# Reading the interface of a minibinder for a Cohnella AhpC/TSA family protein

A phenylalanine projects from a helix near the N-terminus of the target, an AhpC/TSA family protein from Cohnella. The site extends from this aromatic ring across an arginine-bearing loop and a short strand to a loop containing cysteine and glutamate.

Target sequence: MEYRKFMRGSVPEFPRGTRFPERLALRSGDEETELSWLQHTASGAVVFVMSAGCEACDLDAAVGFMEERPELDYLLLAEASEAEHELLAKELAPFPCRVERCEISAVAERTPIKIIPFMIVLDRDGFAVGSGLFNTTLDAAAHARSLGANGRAVEAGV

Starting minibinder, 92 residues: VLLAAVDIEHGIAVVLERDEQGRYEADFYREPNSEIDLSREGAKRIFDRARELVDQQIEKLERKGGGNEEAIEALREHRRRLLAEEEEYFSQ

In silico complex, binder last:
């Protein structure tokens, strides 16, 4: 019996073992933003993709995760007005989190990220070790399960 | 703008999106980071959980107040489709 008869499909993944782009146009018509720092982190990184207008996009879920893993570096790509971006940046100032304004449609042109709230967990060299939708800190932790304390993927069976 | 409610444990997501005409549509997706139980019992749990996710999303939008009526109606229509699909699935 095939479950796919009643499902539209699968939420796109950011494929494991793929590197996050070194440069990415975050808004249509803008020059690419330099993101190569994600490939050189001490303990790994997480990219959150969210919108200030998105009801399912619970910033507290991301904040809770950052509190649990303060050793990681963070990037929040947020579809937000300038005013909303300033509020996000102020709220996230205690964390090692860069907040960049984006258009989700522009991000989706070069990445598989089309549905939010989404996160990508990167090892210390910028390779994806987990990704997916998240509504809670527990969801975020599940996606990060493979990332060890030293910023390397943890083998299956740990 | 896409809205998603996810249940990683059951491997599912409900996604609300706007079409080209500006109308909202809700659909049922697999969350790829989990295994889905394909047994008859597993399929029943999946349908039950999908309805629960839809109901939770409706409640969230209702708490936001006015301006969400079209999205809520799309979710209610999706809920009716899920019930019809479940009935068809188990009638085979």
């Amino acid at each position: 019996m095939e479950y796919r008869k009643f499902m539209r499909g699968s939420v796109p993944e950011f494929p494991r073992g793929t590197r996050f782009p070194e440069r990415l146009a975050l808004r249509s018509g803008d020059e690419e933003t330099e993101l190569s720092w994600l490939q050189h982190t001490a303990s790994g990184a997480v990219v959150f993709v969210m919108s200030a207008g998105c009801e399912a996009c619970d910033l507290d879920a991301a904040v809770g995760f950052m509190e649990e893993r303060p050793e990681l570096d963070y990037l929040l790509l947020a579809e937000a007005s300038e005013a909303e971006h300033e509020l996000l940046a102020k709220e996230l100032a205690p964390f090692p989190c860069r907040v960049e304004r984006c258009e989700i449609s522009a991000v989706a042109e070069r990445t598989p990220i089309k549905i939010i709230p989404f996160m990508i967990v990167l090892d210390r060299d910028g390779f994806a070790v987990g990704s997916g939708l998240f509504n809670t800190t527990l969801d975020a932790a599940a996606h990060a399960r493979s990332l060890g304390a030293n910023g390397r993927a943890v083998e299956a069976g740990v | 703008v896409l809205l998603a409610a996810v249940d990683i444990e059951h491997g599912i997501a409900v996604v609300l999106e706007r079409d080209e005409q500006g109308r909202y549509e809700a659909d049922f997706y697999r969350e790829p980071n989990s295994e889905i139980d394909l047994s008859r019992e597993g399929a029943k749990r999946i349908f039950d959980r999908a309805r629960e996710l839809v109901d939770q999303q409706i409640e969230k939008l209702e708490r936001k107040g006015g301006g969400n009526e079209e999205a809520i109606e799309a979710l209610r229509e999706h809920r009716r489709r899920l019930l019809a699909e479940e009935e068809e699935y188990f009638s085979q």

All structures and effects on binding described here come from computation, and none is measured. Each trial makes a mutation in the reference, the best design up to that point.

## 1. L3→E

Binder L3, in the first strand, lies against target C54. What happens when L3→E puts a charge there?

Prediction: The variant outperforms the starting design in silico and becomes the reference. E3 keeps the C54 contact and hydrogen-bonds to the backbone of target E55 and A56. Elsewhere, binder V1 meets target I116, and binder I46 meets target Y3. A carboxylate can accept hydrogen bonds from a loop's backbone amides, which leucine cannot, and this probably explains the gain.

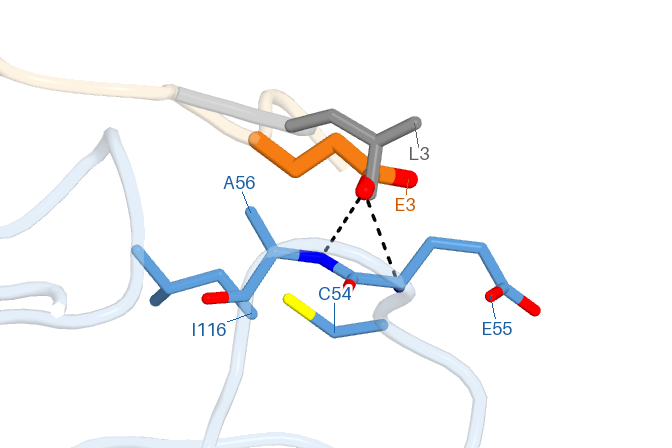
L3→E beside target C54, E55, A56 and I116, with the old side chain gray, the new one orange and target residues blue. Dashes in these pictures mark polar contacts in a single prediction; the text goes by what most predictions agree on, which may be fewer bonds.

## 2. F47→S

In the binder's first helix, F47 rests on target F6. How does F47→S affect the design?

Prediction: Predicted binding is weaker, so the reference stands. S47 has no lasting contact with the target. Binder Y29 also loses target V11, while binder L61 picks up target E55. Serine is likely too small and polar to cover the F6 ring.

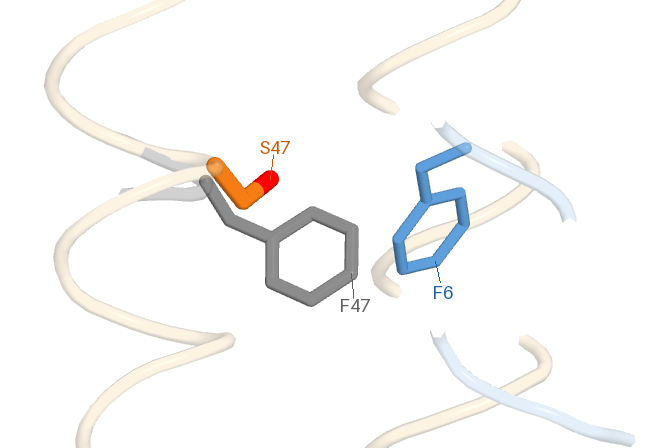
F47→S shown with target F6.

## 3. L38→V

Binder L38 sits in a loop and touches target Y3. Does the shorter side chain of L38→V matter?

Prediction: Computed affinity is about the same, and leucine stays. V38 still reaches Y3, suggesting that either aliphatic residue serves. Binder E3, K60 and L61 add contacts with target E55, to no clear benefit.

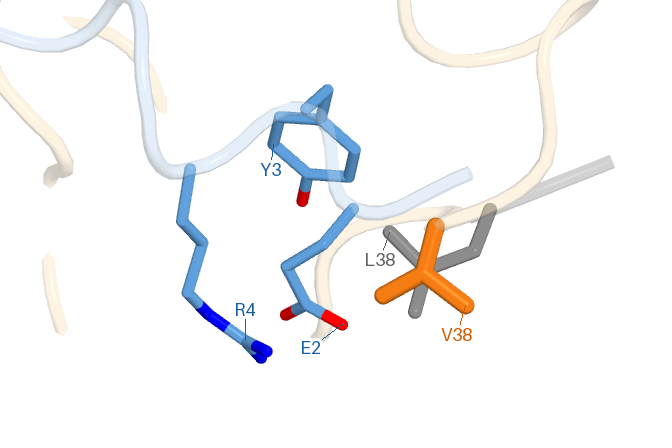
L38→V near target E2, Y3 and R4.

## 4. E31→Q

The binder's loop residue E31 only grazes target G132, L133 and H143. What follows when E31→Q removes its charge?

Prediction: The variant underperforms by a wide margin in silico and is dropped. It cannot be placed reliably on the target, so there are no new contacts to interpret. The glutamate's faint contacts do not explain so large an effect, though its charge might support the loop's shape or attract H143.

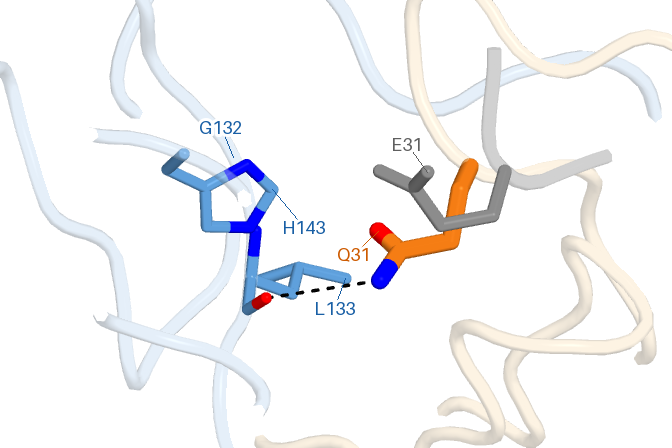
E31→Q with target G132, L133 and H143.

## 5. L2→A

Binder L2, in the first strand, touches target I115 and shares a backbone hydrogen bond with target I116. How does trimming it with L2→A turn out?

Prediction: Predicted affinity rises, and the mutation is carried forward. A2 retains both interactions, while binder L61 gains target E55 and binder I46 loses target Y3. The contacts give no clear cause. Perhaps the backbone pairing matters most here, and a methyl group fits more easily beside it.

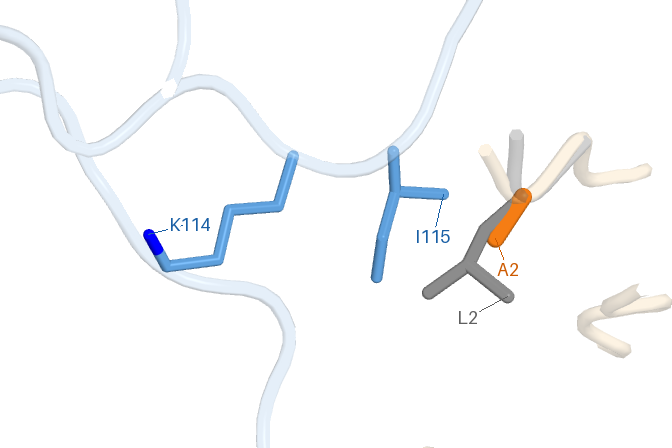
L2→A next to target K114 and I115.

## 6. F28→Q

On the binder's third strand, F28 nestles against target F6 and M7, and its backbone pairs with that of target R8. What does F28→Q do?

Prediction: Modelled binding is far weaker, and the reference is unchanged. No dependable arrangement of the complex emerges. A polar amide probably suits the oily surface of F6 and M7 poorly, since burying it costs hydrogen bonds to water.

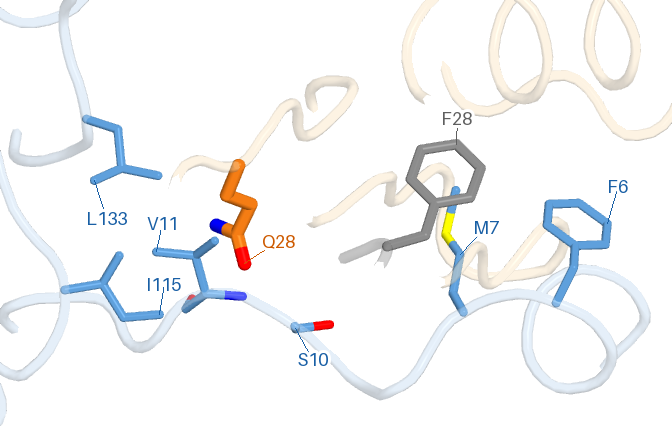
F28→Q laid onto the reference's pose, with target F6, M7, S10, V11, I115 and L133.

## 7. D27→E

Binder D27, also in the third strand, lies against target R8. D27→E keeps the charge and adds a methylene group. What is the effect?

Prediction: Predicted affinity falls sharply, so aspartate stays. E27 still touches R8, and binder P32 gains target V11, which leaves the loss unexplained by contacts. One possibility is that the longer side chain positions its charge less well beside the arginine.

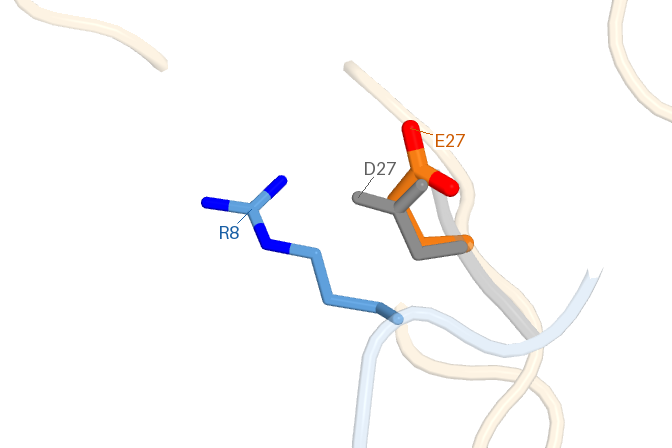
D27→E alongside target R8.

## 8. V6→L

From the first strand, binder V6 contacts target L133 and F134, and its backbone hydrogen-bonds to target N135. How does V6→L compare?

Prediction: It heavily underperforms the reference in silico and is set aside. L6 keeps L133 and the N135 bond but trades F134 for target D139. Binder I8 loses target H143, and binder Y89 gains target M1. Compact, β-branched valine favors strands, and leucine's extra reach may disturb the neighboring packing.

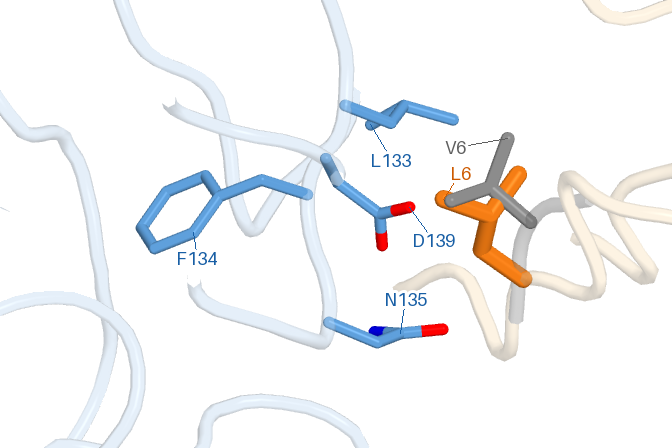
V6→L among target L133, F134, N135 and D139.

## 9. A43→I

Binder A43, in the first helix, makes no consistent contact with the target. What comes of enlarging it with A43→I?

Prediction: Predicted binding is stronger, making this variant the reference. I43 reaches target F6. The larger side chain likely buries more of the ring, extending the hydrophobic cluster formed with binder F28 and F47.

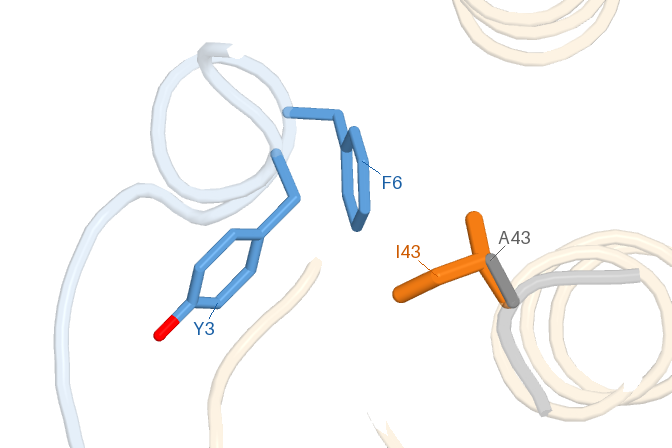
A43→I with target Y3 and F6.

## 10. F28→L

Binder F28 still contacts target F6 and M7 and pairs with the backbone of target R8. How does this strand position respond to F28→L?

Prediction: Leucine outperforms phenylalanine in silico and joins the reference. L28 preserves the same contacts, so they alone do not account for the gain. Taken with the glutamine result, this suggests that the position needs hydrophobicity without needing a ring, and that leucine fits the space more comfortably.

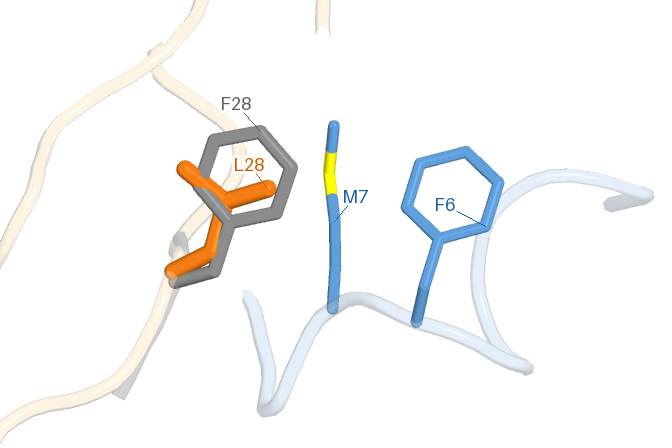
F28→L beside target F6 and M7.

## 11. I8→P

In the loop after the first strand, binder I8 leans on D139 and H143 of a target helix. What does I8→P bring?

Prediction: Computed affinity falls, and isoleucine is retained. P8 merely brushes D139 and no longer reaches H143, although binder P32 gains target V11. Proline folds back onto its own backbone, so it probably lacks the reach and may also constrain the loop.

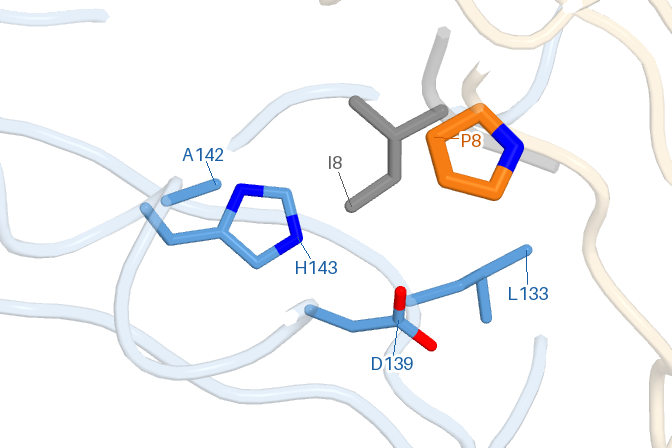
I8→P near target L133, D139, A142 and H143.

## 12. I12→V

Binder I12, in the second strand, makes only glancing contact with target M7. Does I12→V shift the result?

Prediction: The two designs perform about equally in silico, and the reference keeps I12. V12 skims M7 in the same way, so the missing methyl group seems to contribute little.

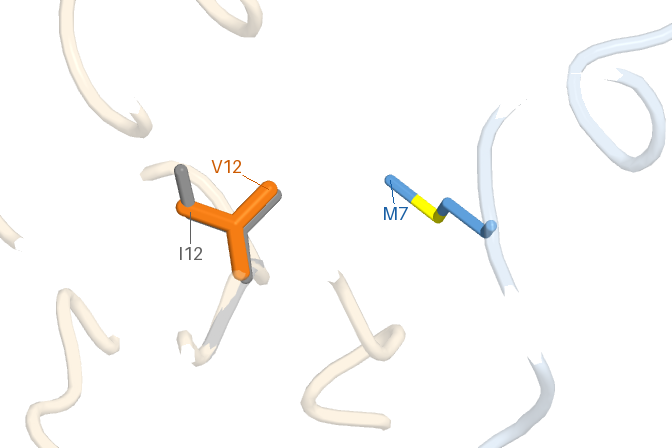
I12→V shown with target M7.

## 13. Y29→E

Binder Y29, in the third strand, lies along target R8, G9 and S10 and reaches target I115. What happens with Y29→E?

Prediction: Predicted binding is much weaker, and the mutation is discarded. The binder's placement becomes too uncertain to assign contacts. Tyrosine's broad ring probably bridges the two target loops in a way that glutamate cannot, even with a positive arginine nearby.

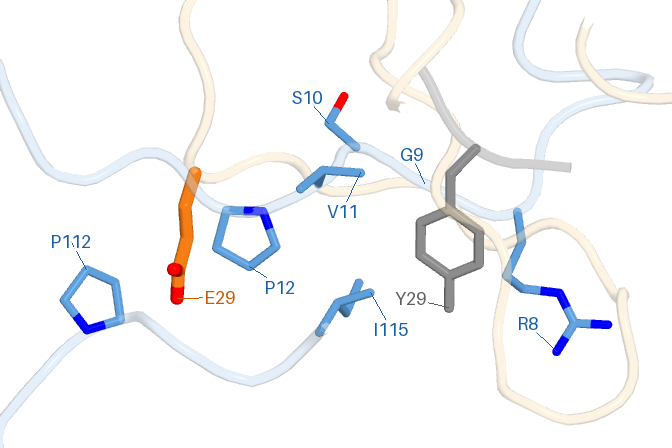
Y29→E laid onto the reference's pose, with target residues including R8, G9, S10 and I115.

## 14. K64→R

On the first helix, binder K64 touches target E55. How does exchanging one base for another, K64→R, fare?

Prediction: Modelled affinity holds roughly level, so lysine remains. R64 keeps the contact and forms a salt bridge with E55. Ion pairs exposed to water often yield little net energy, which may be the case here.

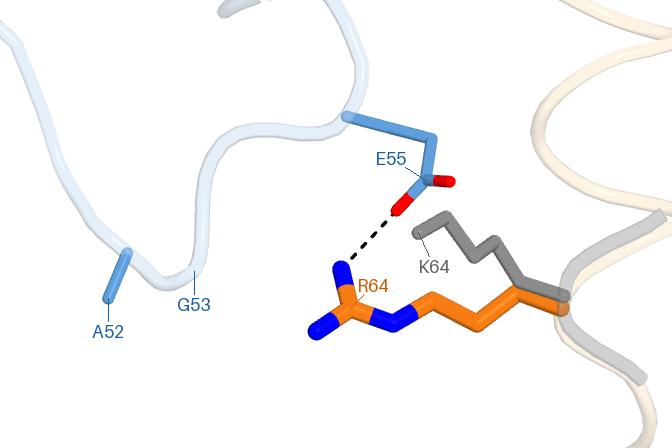
K64→R near target A52, G53 and E55.

## 15. F47→L

Binder F47 continues to meet target F6 from the first helix. What is the outcome of F47→L?

Prediction: There is little change in predicted binding, and F47 stays. L47 also rests on F6, while binder V1 loses target I104. Since serine does worse here, nonpolar bulk appears to count for more than aromaticity.

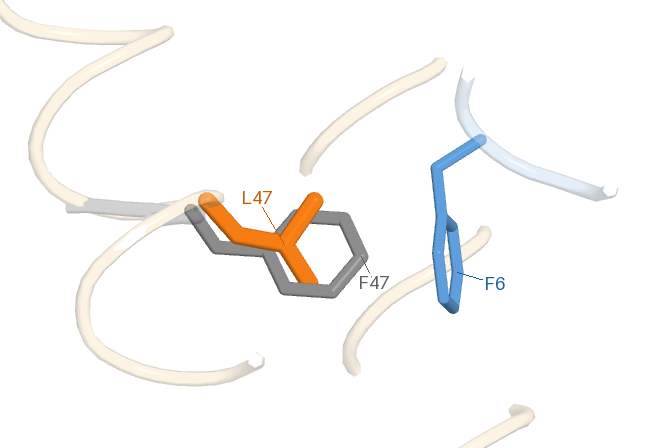
F47→L next to target F6.

## 16. L28→M

In the third strand, binder L28 contacts target F6 and M7 and hydrogen-bonds to target R8, backbone to backbone. Where does L28→M leave the design?

Prediction: Methionine roughly matches leucine in silico and is not adopted. M28 maintains all these interactions, consistent with a position that accepts several sizable hydrophobic side chains.

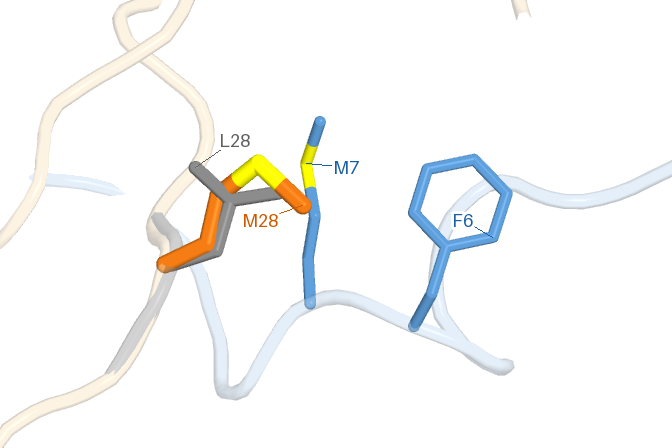
L28→M with target F6 and M7.

## What the target wants from a binder

The best design is the reference from trial 10, carrying L2→A + L3→E + F28→L + A43→I. Its predicted binding is far stronger than that of the starting design, and its interface is modelled with confidence.

Final sequence: VAEAAVDIEHGIAVVLERDEQGRYEADLYREPNSEIDLSREGIKRIFDRARELVDQQIEKLERKGGGNEEAIEALREHRRRLLAEEEEYFSQ

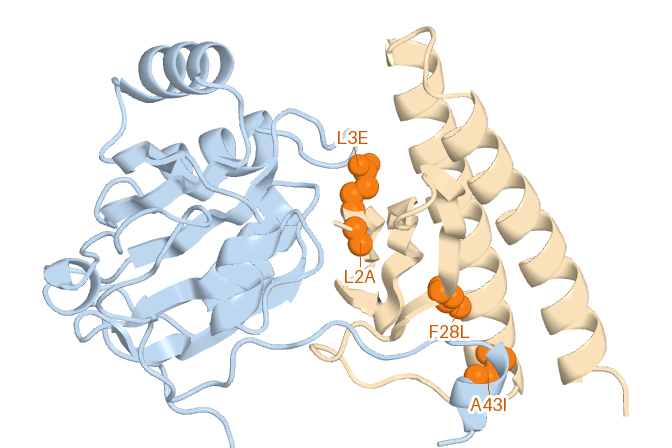
The whole final complex, with the target pale blue, the binder pale orange and side chains that differ from the start as orange spheres.

The predictions favor a hydrophobic cover over target F6. On the binder, that means leucine or methionine at 28, isoleucine at 43, and phenylalanine or leucine at 47. Beside this cluster, the binder's third strand pairs with the backbone of target R8, G9 and V11. Here the preferred binder residues are the short acid D27, the aromatic Y29 and, in the following loop, the charged E31, whose role remains unclear.

Along the binder's first strand, the predictions favor a small residue at 2 beside target I115, glutamate at 3 for the backbone of target E55 and A56, and valine at 6 against target L133 and F134. Just beyond, binder I8 supplies the reach to target D139 and H143. Conservative mutations at binder positions 12, 38 and 64 make little computed difference.

The choices to avoid in the binder, on these predictions, are polar residues at 28 or 47, longer side chains at 6 or 27, proline at 8, glutamate at 29 and glutamine at 31.